# A two-helix minibinder against an actinomycete glutaredoxin

The target is a glutaredoxin from Actinomycetes, possibly a single domain of a longer protein.

Target sequence: MSPIFRRTDRRTEKKAPQDRLVTLIGKPGCHLCDDARAVIERVCGELGATWEEKDITQDEELYRKYWEQIPVVLVDGAQHDFWRVAEDRLRRALTD

Starting binder, the first template: SEEEREKIVEEMHKEMEPIYEALEAIKAAQKAAGSPDALTDDDIKRIMEKFYKQARERVRRKVREELRAAQ

Modelled complex:
Amino acid sequence: MSPIFRRTDRRTEKKAPQDRLVTLIGKPGCHLCDDARAVIERVCGELGATWEEKDITQDEELYRKYWEQIPVVLVDGAQHDFWRVAEDRLRRALTD
Amino acid sequence: SEEEREKIVEEMHKEMEPIYEALEAIKAAQKAAGSPDALTDDDIKRIMEKFYKQARERVRRKVREELRAAQ
């Protein structure tokens, strides 16, 4: 492989944004959940990342874990933020 | 109860929103001034977690007292 086409390999297991998953944990009627959703839709739309939403009223384990902190945002299953998601923080988490 | 939990979440959001807005404004002002010590998003997260822990105890007590007084 020529140096021009060599991938930069620094022993990182970085995923492309298209392969990342953002999870919003919230519930219906939650105003801050709506605000977080807007940020996630915008950032994921820009980067091509996938996002999903989970409803704590439909899952007793999620409810017990998160009811007091909703909205909670996960990136690839790891907790990234709660209540508010900063657009720049989320974008950085998805591109690092 | 469900009523208690909903009141706790609502009151927590009221308590924490202005704090987040103030921290974001401070960060923006520091960045505009070119400060090398500007708040980072990680700093804001840590500060928000601290305020959350402090507010949680206060809010739970307030809601419980209000519900007890309504009896």

Structures and binding outcomes alike are computed predictions; nothing here was measured in a laboratory.

## The middle of helix 1 and the length of helix 2

Round 1 made three changes to the binder: H13T on helix 1, and K45W and R60Y on helix 2. H13T/K45W/R60Y: no change in predicted binding, so the starting design remained the template. H13 had rested against the target's L32 and W83 and hydrogen-bonded to the backbone of I70; T13 kept only a faint touch on W83. W45 gave up K45's hydrogen bond to the backbone of H80 but lay against D81 and R89. Y60 replaced R60's salt bridge to E68 with a hydrogen bond and direct packing. Elsewhere, the binder's M16 gained F82, while R5 lost its hydrogen bond to Y63. Gains and losses may have roughly cancelled.

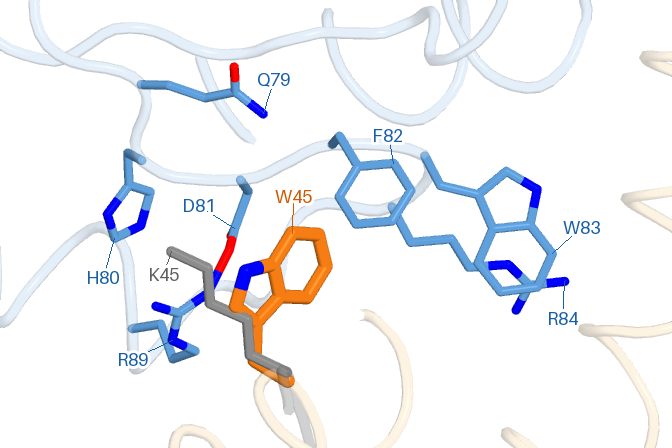
Close-up of K45W, with the old side chain in gray, the new one in orange and target residues including H80, D81 and R89 in blue. Each close-up shows one of several predicted models, with close polar atoms joined by dashes; only those that persist from model to model count as bonds in the text.

Round 2 turned to helix 2 alone, with D41Y, K45G and R56F. Predicted binding to the target under D41Y/K45G/R56F was preserved, and the template stood. The binder's D41 had lain against the target's R89, with the acid D88 uncomfortably near; Y41 only grazed Q79 and D96. G45 has no side chain to reach with and made no lasting contact. F56 still covered E68 but could not form R56's salt bridge. The binder also settled in a different pose, so comparing contacts one by one cannot explain the steady result.

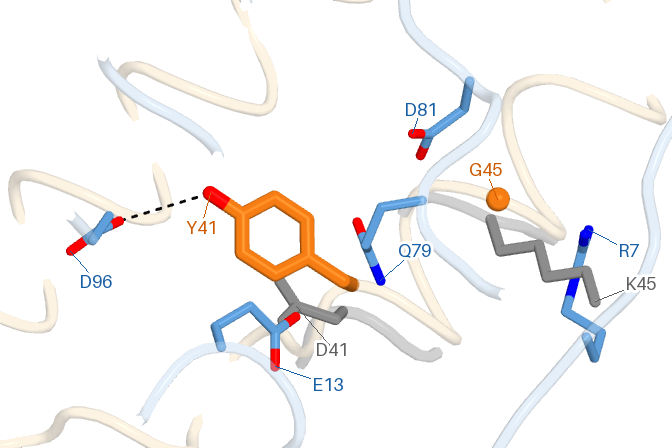
Close-up of D41Y and K45G, the old binder laid onto the new pose, with the target's Q79, D81 and D96 among the residues drawn.

## The aromatic and charged middle of the interface

Round 3 combined M12F and Y20R on helix 1 with Y52A on helix 2. M12F/Y20R/Y52A: predicted binding deteriorated versus the template, which was kept. In the template, the binder's M12 lay on the target's W83, Y20 on R84, and Y52 among Q69, F82 and W83. The variant's pose was too uncertain to read new contacts from. Two of the changes look costly on simple grounds: R20 would bring positive charge towards the positive R84, and A52 gives up an aromatic ring. The round cannot say which mattered more.

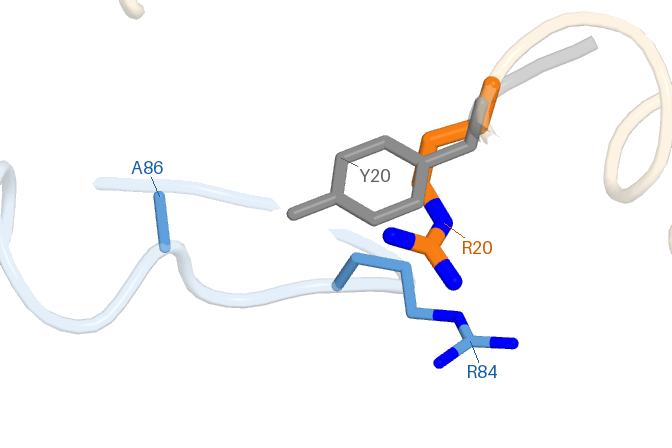
Close-up of Y20R, the variant laid onto the earlier design's pose, with the target's R84 and A86.

Round 4 paired R5Y, near the start of helix 1, with E49W on helix 2. When R5Y/E49W was introduced into the template, predicted binding declined, and the pair was dropped. The binder's R5 had hydrogen-bonded to the target's Y63 and lain over Y63 and W67, while E49 had rested on F82. The new side chains could not be placed reliably, so the contacts offer no explanation, and the two effects remain tangled.

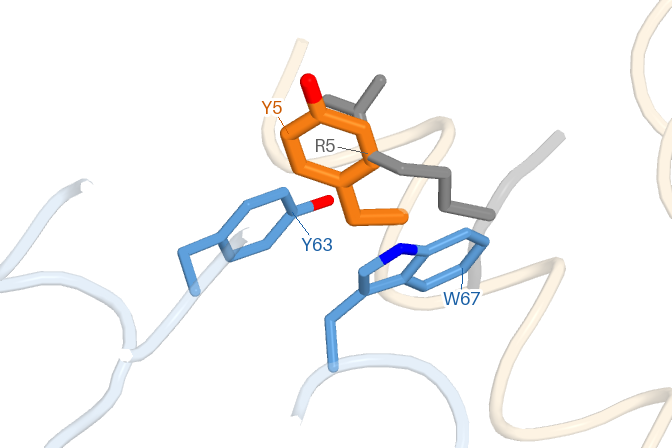
Close-up of R5Y, with the target's Y63 and W67.

## Facing E68, and the neighbouring helix 1 positions

Round 5 examined a single change, R56N on helix 2. Predicted binding was unaffected by it, and the template stayed in place. The binder's R56 had formed a salt bridge with the target's E68; N56, shorter and uncharged, made a hydrogen bond to the same residue. K45 also picked up D81 while losing its bond to the backbone of H80, and both R5's hydrogen bond to Y63 and E17's salt bridge to R84 disappeared. Keeping a polar partner for E68 may have helped offset those losses.

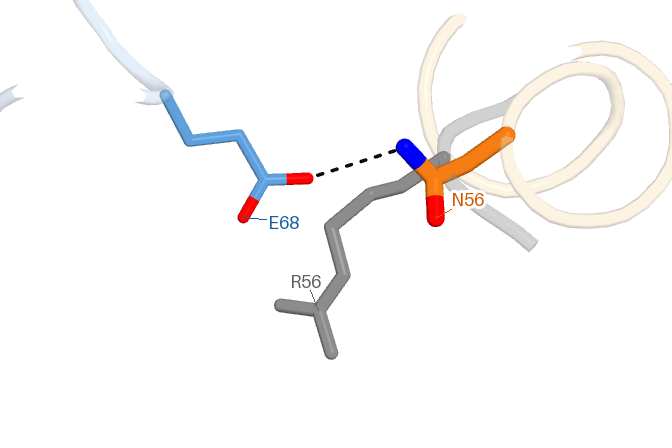
Close-up of R56N, with the target's E68.

Round 6 brought together H13M on helix 1 with D41K and R56H on helix 2. H13M/D41K/R56H: a far worse binder by prediction, and the template was retained. The binder's H13 had bonded to the backbone of the target's I70 and touched L32 and W83, D41 had lain on R89, and R56 had paired with E68. None of the replacements could be located with confidence. D41K is a plausible contributor, since it swaps an acid beside the positive R89 for another positive charge, but the three were never separated.

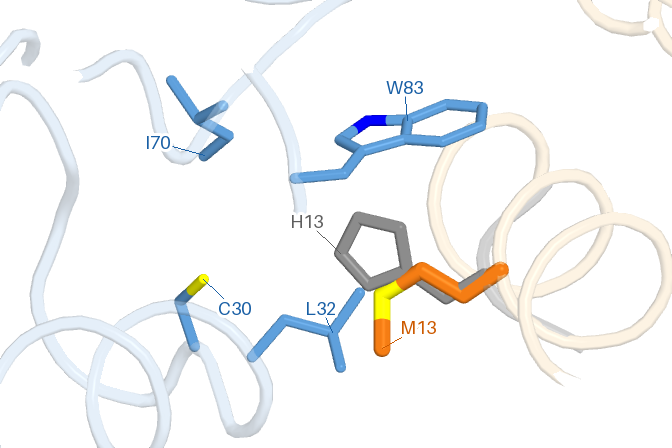
Close-up of H13M, the variant laid onto the earlier design's pose, with the target's C30, L32, I70 and W83.

Round 7 tested E24F, towards the far end of helix 1. Predicted binding to the target under E24F was preserved, leaving the template as it was. The binder's E24 had made no lasting contact with the target, and F24 managed only a light brush against R84. K45 lost its hydrogen bond to the backbone of H80. The position seems to sit at the margin, where even a large aromatic side chain found little to hold.

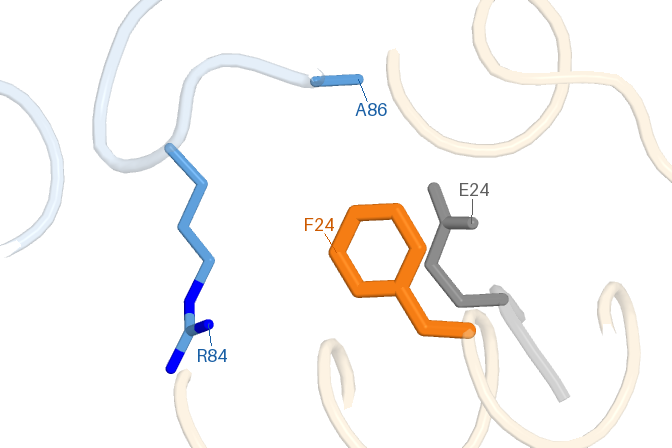
Close-up of E24F, with the target's R84 and A86.

Round 8 changed one residue on helix 2, Y52K. Y52K: predicted binding deteriorated versus the template, which was not replaced. The binder's Y52 had lain against the target's Q69, F82 and W83. K52's own contacts could not be resolved. Lysine brings a charge and no aromatic ring, a likely poor exchange beside F82 and W83.

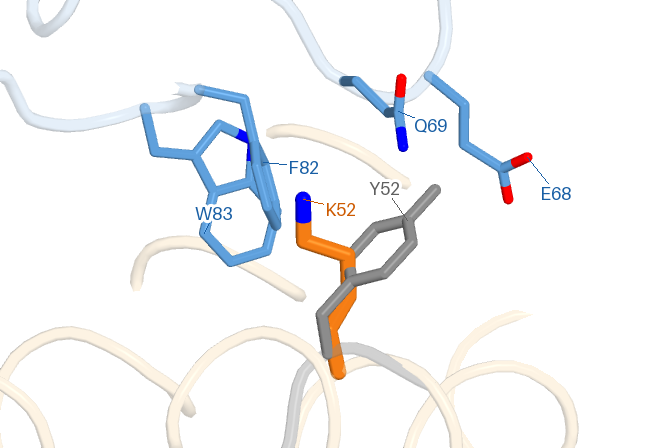
Close-up of Y52K, the variant laid onto the earlier design's pose, with the target's E68, Q69, F82 and W83.

Round 9 joined E17R on helix 1 to Y52M and R56F on helix 2. When E17R/Y52M/R56F was introduced into the template, predicted binding declined, and the template did not move. The binder's E17 had formed a salt bridge with the target's R84, Y52 had covered Q69, F82 and W83, and R56 had paired with E68. The variant's contacts were unclear. R17 would set positive charge against positive charge at R84, and M52 is greasy but lacks a ring; either could have contributed.

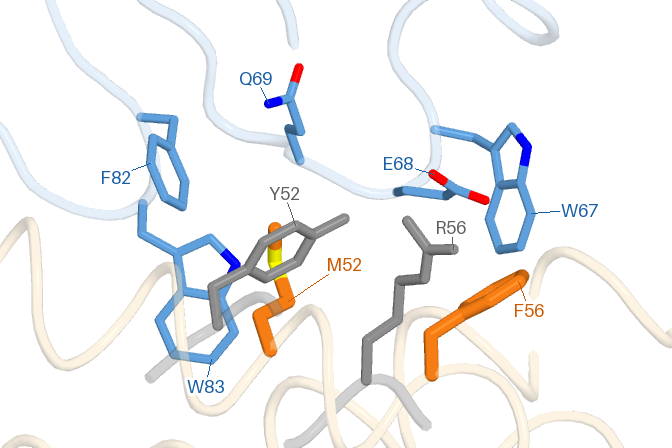
Close-up of Y52M and R56F, with the target's W67, E68, Q69, F82 and W83.

## The first turns of helix 1

Round 10 placed R5Y, M12N and E21F along helix 1. Predicted binding was diminished by R5Y/M12N/E21F, so the template was kept. The binder's R5 had engaged the target's Y63 and W67, and M12 had lain on W83, while E21 had no steady partner. The new contacts could not be read. Replacing greasy M12 with polar N12 beside a tryptophan may have hurt, though the combination leaves that unproven.

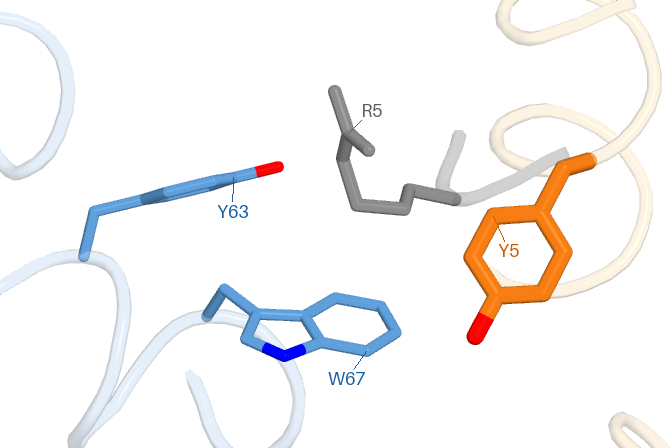
Close-up of R5Y, the variant laid onto the earlier design's pose, with the target's Y63 and W67.

Round 11 tried R5Y by itself. R5Y: a worse binder by prediction, and the template again stood. This isolates the change: tyrosine in place of the binder's R5 was enough to weaken predicted binding without any partner. R5 had hydrogen-bonded to the target's Y63 and rested on Y63 and W67, but Y5 had no dependable modelled position, so the contacts do not show why an aromatic residue fared poorly beside two others.

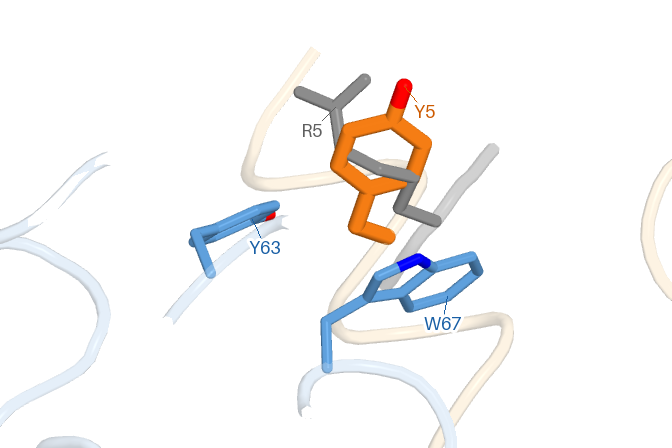
Close-up of R5Y as a single change, with the target's Y63 and W67.

Round 12 changed V9Y, one turn along helix 1. Predicted binding to the target under V9Y was improved, and the variant became the new template. The binder's V9 had touched the target's W67. Y9 instead lay against E68 and I70, and its side chain hydrogen-bonded to the backbone of I70. K45 gained D81, while R5 lost its hydrogen bond to Y63 and H13 lost its bond to the backbone of I70. Tyrosine offers both a ring and a polar group, which probably let it use this spot more fully than valine.

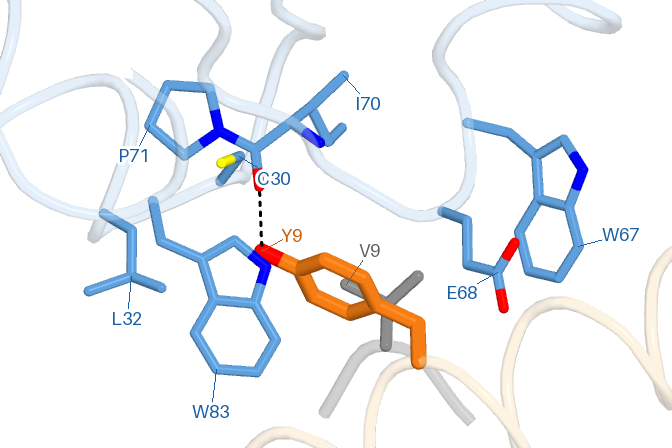
Close-up of V9Y, with the target's W67, E68 and I70 among the residues drawn.

Round 13 added R5Q and H13Q to that template, both on helix 1. R5Q/H13Q: predicted binding improved greatly over the template, and the pair was carried forward. The binder's R5 had rested on the target's Y63 and W67; Q5 kept only W67. H13 had touched L32, whereas Q13 lay against W83 and hydrogen-bonded to it. E17's salt bridge to R84 was lost. The new bond at W83 is the clearest gain, but the two changes were not tested apart.

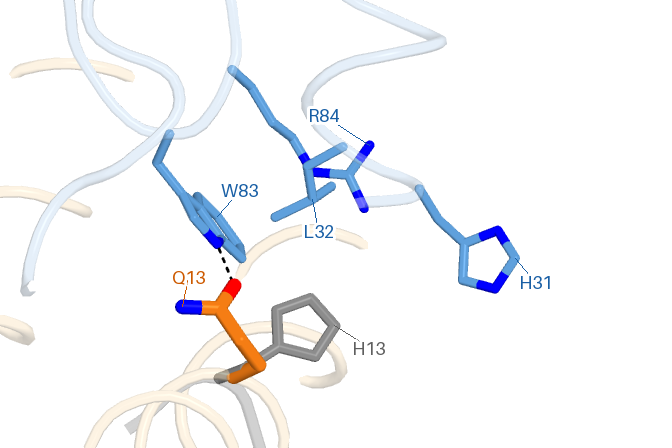
Close-up of H13Q, with the target's H31, L32, W83 and R84.

## The centre of both helices

Round 14 tested E17F on helix 1. When E17F was introduced into the template, predicted binding declined sharply, and the template was kept. The binder's E17 was by then only lightly in touch with the target's R84; F17 turned up against L32 instead. Removing a negative charge from the neighbourhood of a positive residue may be part of the cost, although such a slight starting contact does not fully account for so large a drop.

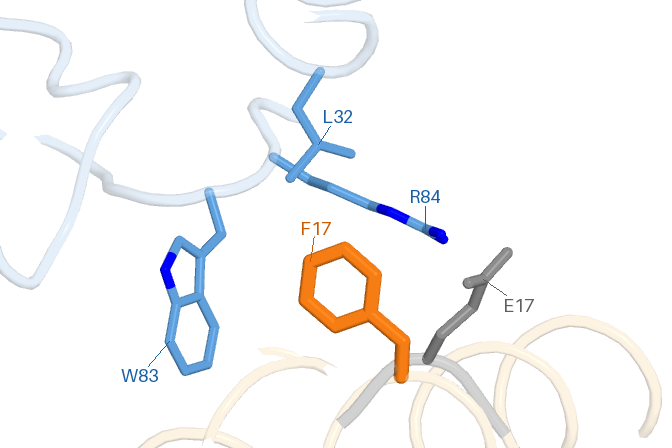
Close-up of E17F, with the target's L32, W83 and R84.

Round 15 combined Q5I and I8W on helix 1 with Y52W on helix 2. Predicted binding was strongly diminished by Q5I/I8W/Y52W, and the template remained. I5 held on to the target's W67, as Q5 had. The binder's I8 had also lain on W67, but W8 found no stable partner. Y52 had hydrogen-bonded to E68 and covered E68 and F82; W52 reached Q69 and F82 without that bond. E17 regained its salt bridge to R84, evidently not enough to compensate. The lost contact at position 8 and the lost bond at 52 are both candidate causes.

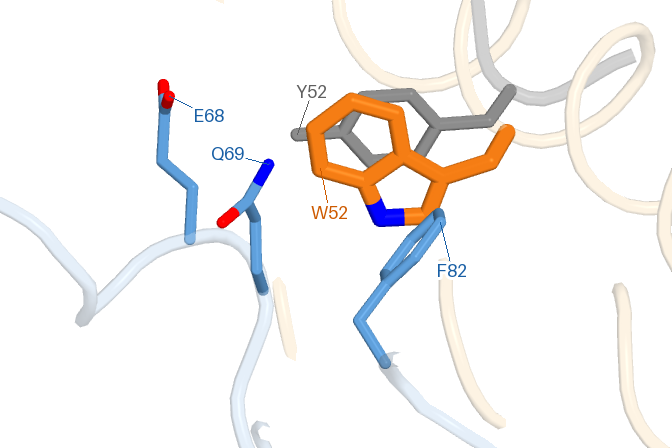
Close-up of Y52W, with the target's E68, Q69 and F82.

Round 16 made M12L on helix 1 and K45H and E49Y on helix 2. M12L/K45H/E49Y: a better binder by prediction, and it became the template. The binder's M12 had lost any steady contact by this stage; L12 lay against the target's E68. K45 had sat on D81 and R89, sharing R89's positive charge; H45 kept both neighbours and added a hydrogen bond to D81. Y49 stayed on F82, as E49 had, but without an acid near D81. Q5 gained Y63, by packing and a hydrogen bond, and M16 gained F82, while R56 kept its salt bridge but no longer lay flat on E68. Relief of the two like-charge clashes is a reasonable inference, not an isolated effect.

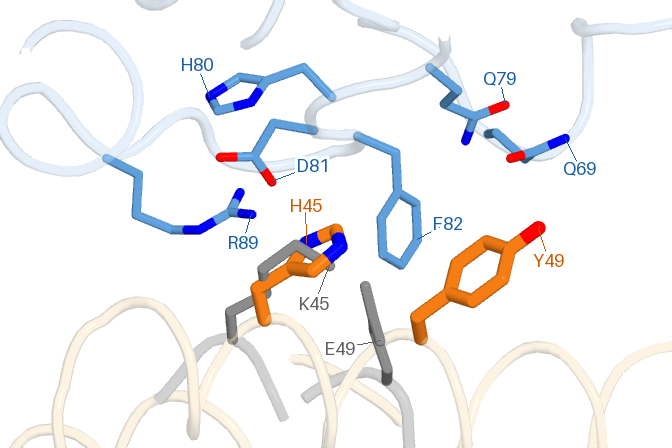
Close-up of K45H and E49Y, with the target's Q69, Q79, H80, D81, F82 and R89.

This last template was the best design of the run, its predicted binding far better than the starting design's. It carries R5Q, V9Y, M12L, H13Q, K45H and E49Y.

Final binder: SEEEQEKIYEELQKEMEPIYEALEAIKAAQKAAGSPDALTDDDIHRIMYKFYKQARERVRRKVREELRAAQ

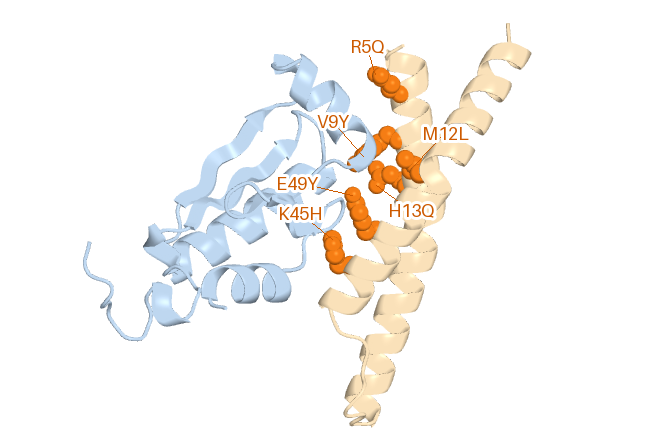
The whole final complex, target in pale blue and binder in pale orange, with side chains that differ from the start shown as orange spheres.

## What this target wants from a binder

The predictions favor a helix 1 that meets the target's W67, E68, I70 and W83 with a mix of greasy and polar side chains. Tyrosine at 9 has the firmest support, having been tested alone. Glutamine at 5 and 13 arrived together, so their shares are unknown, but tyrosine at 5 is best avoided. Isoleucine at 8 covers W67 in the final model, and tryptophan there lost that contact in a poor combination. An acid at 17 suits R84; phenylalanine fared badly alone, and arginine did so in company.

On helix 2, tyrosine at 52 appears to be an anchor, touching E68, Q69 and F82. Lysine failed there alone, and alanine, methionine and tryptophan appeared only in weaker combinations. Position 56 is more forgiving: asparagine held steady, so a salt bridge to E68 seems useful but not essential. D42, never varied, pairs with R89 and R92 in the final model.

Leucine at 12, histidine at 45 and tyrosine at 49 came as a set, so their credit is shared. They suggest covering F82 with an aromatic ring and keeping acids away from D81 and bases away from R89. Position 45 also tolerated tryptophan and glycine in mixed sets, so its demands look loose. Position 24 offers little to gain.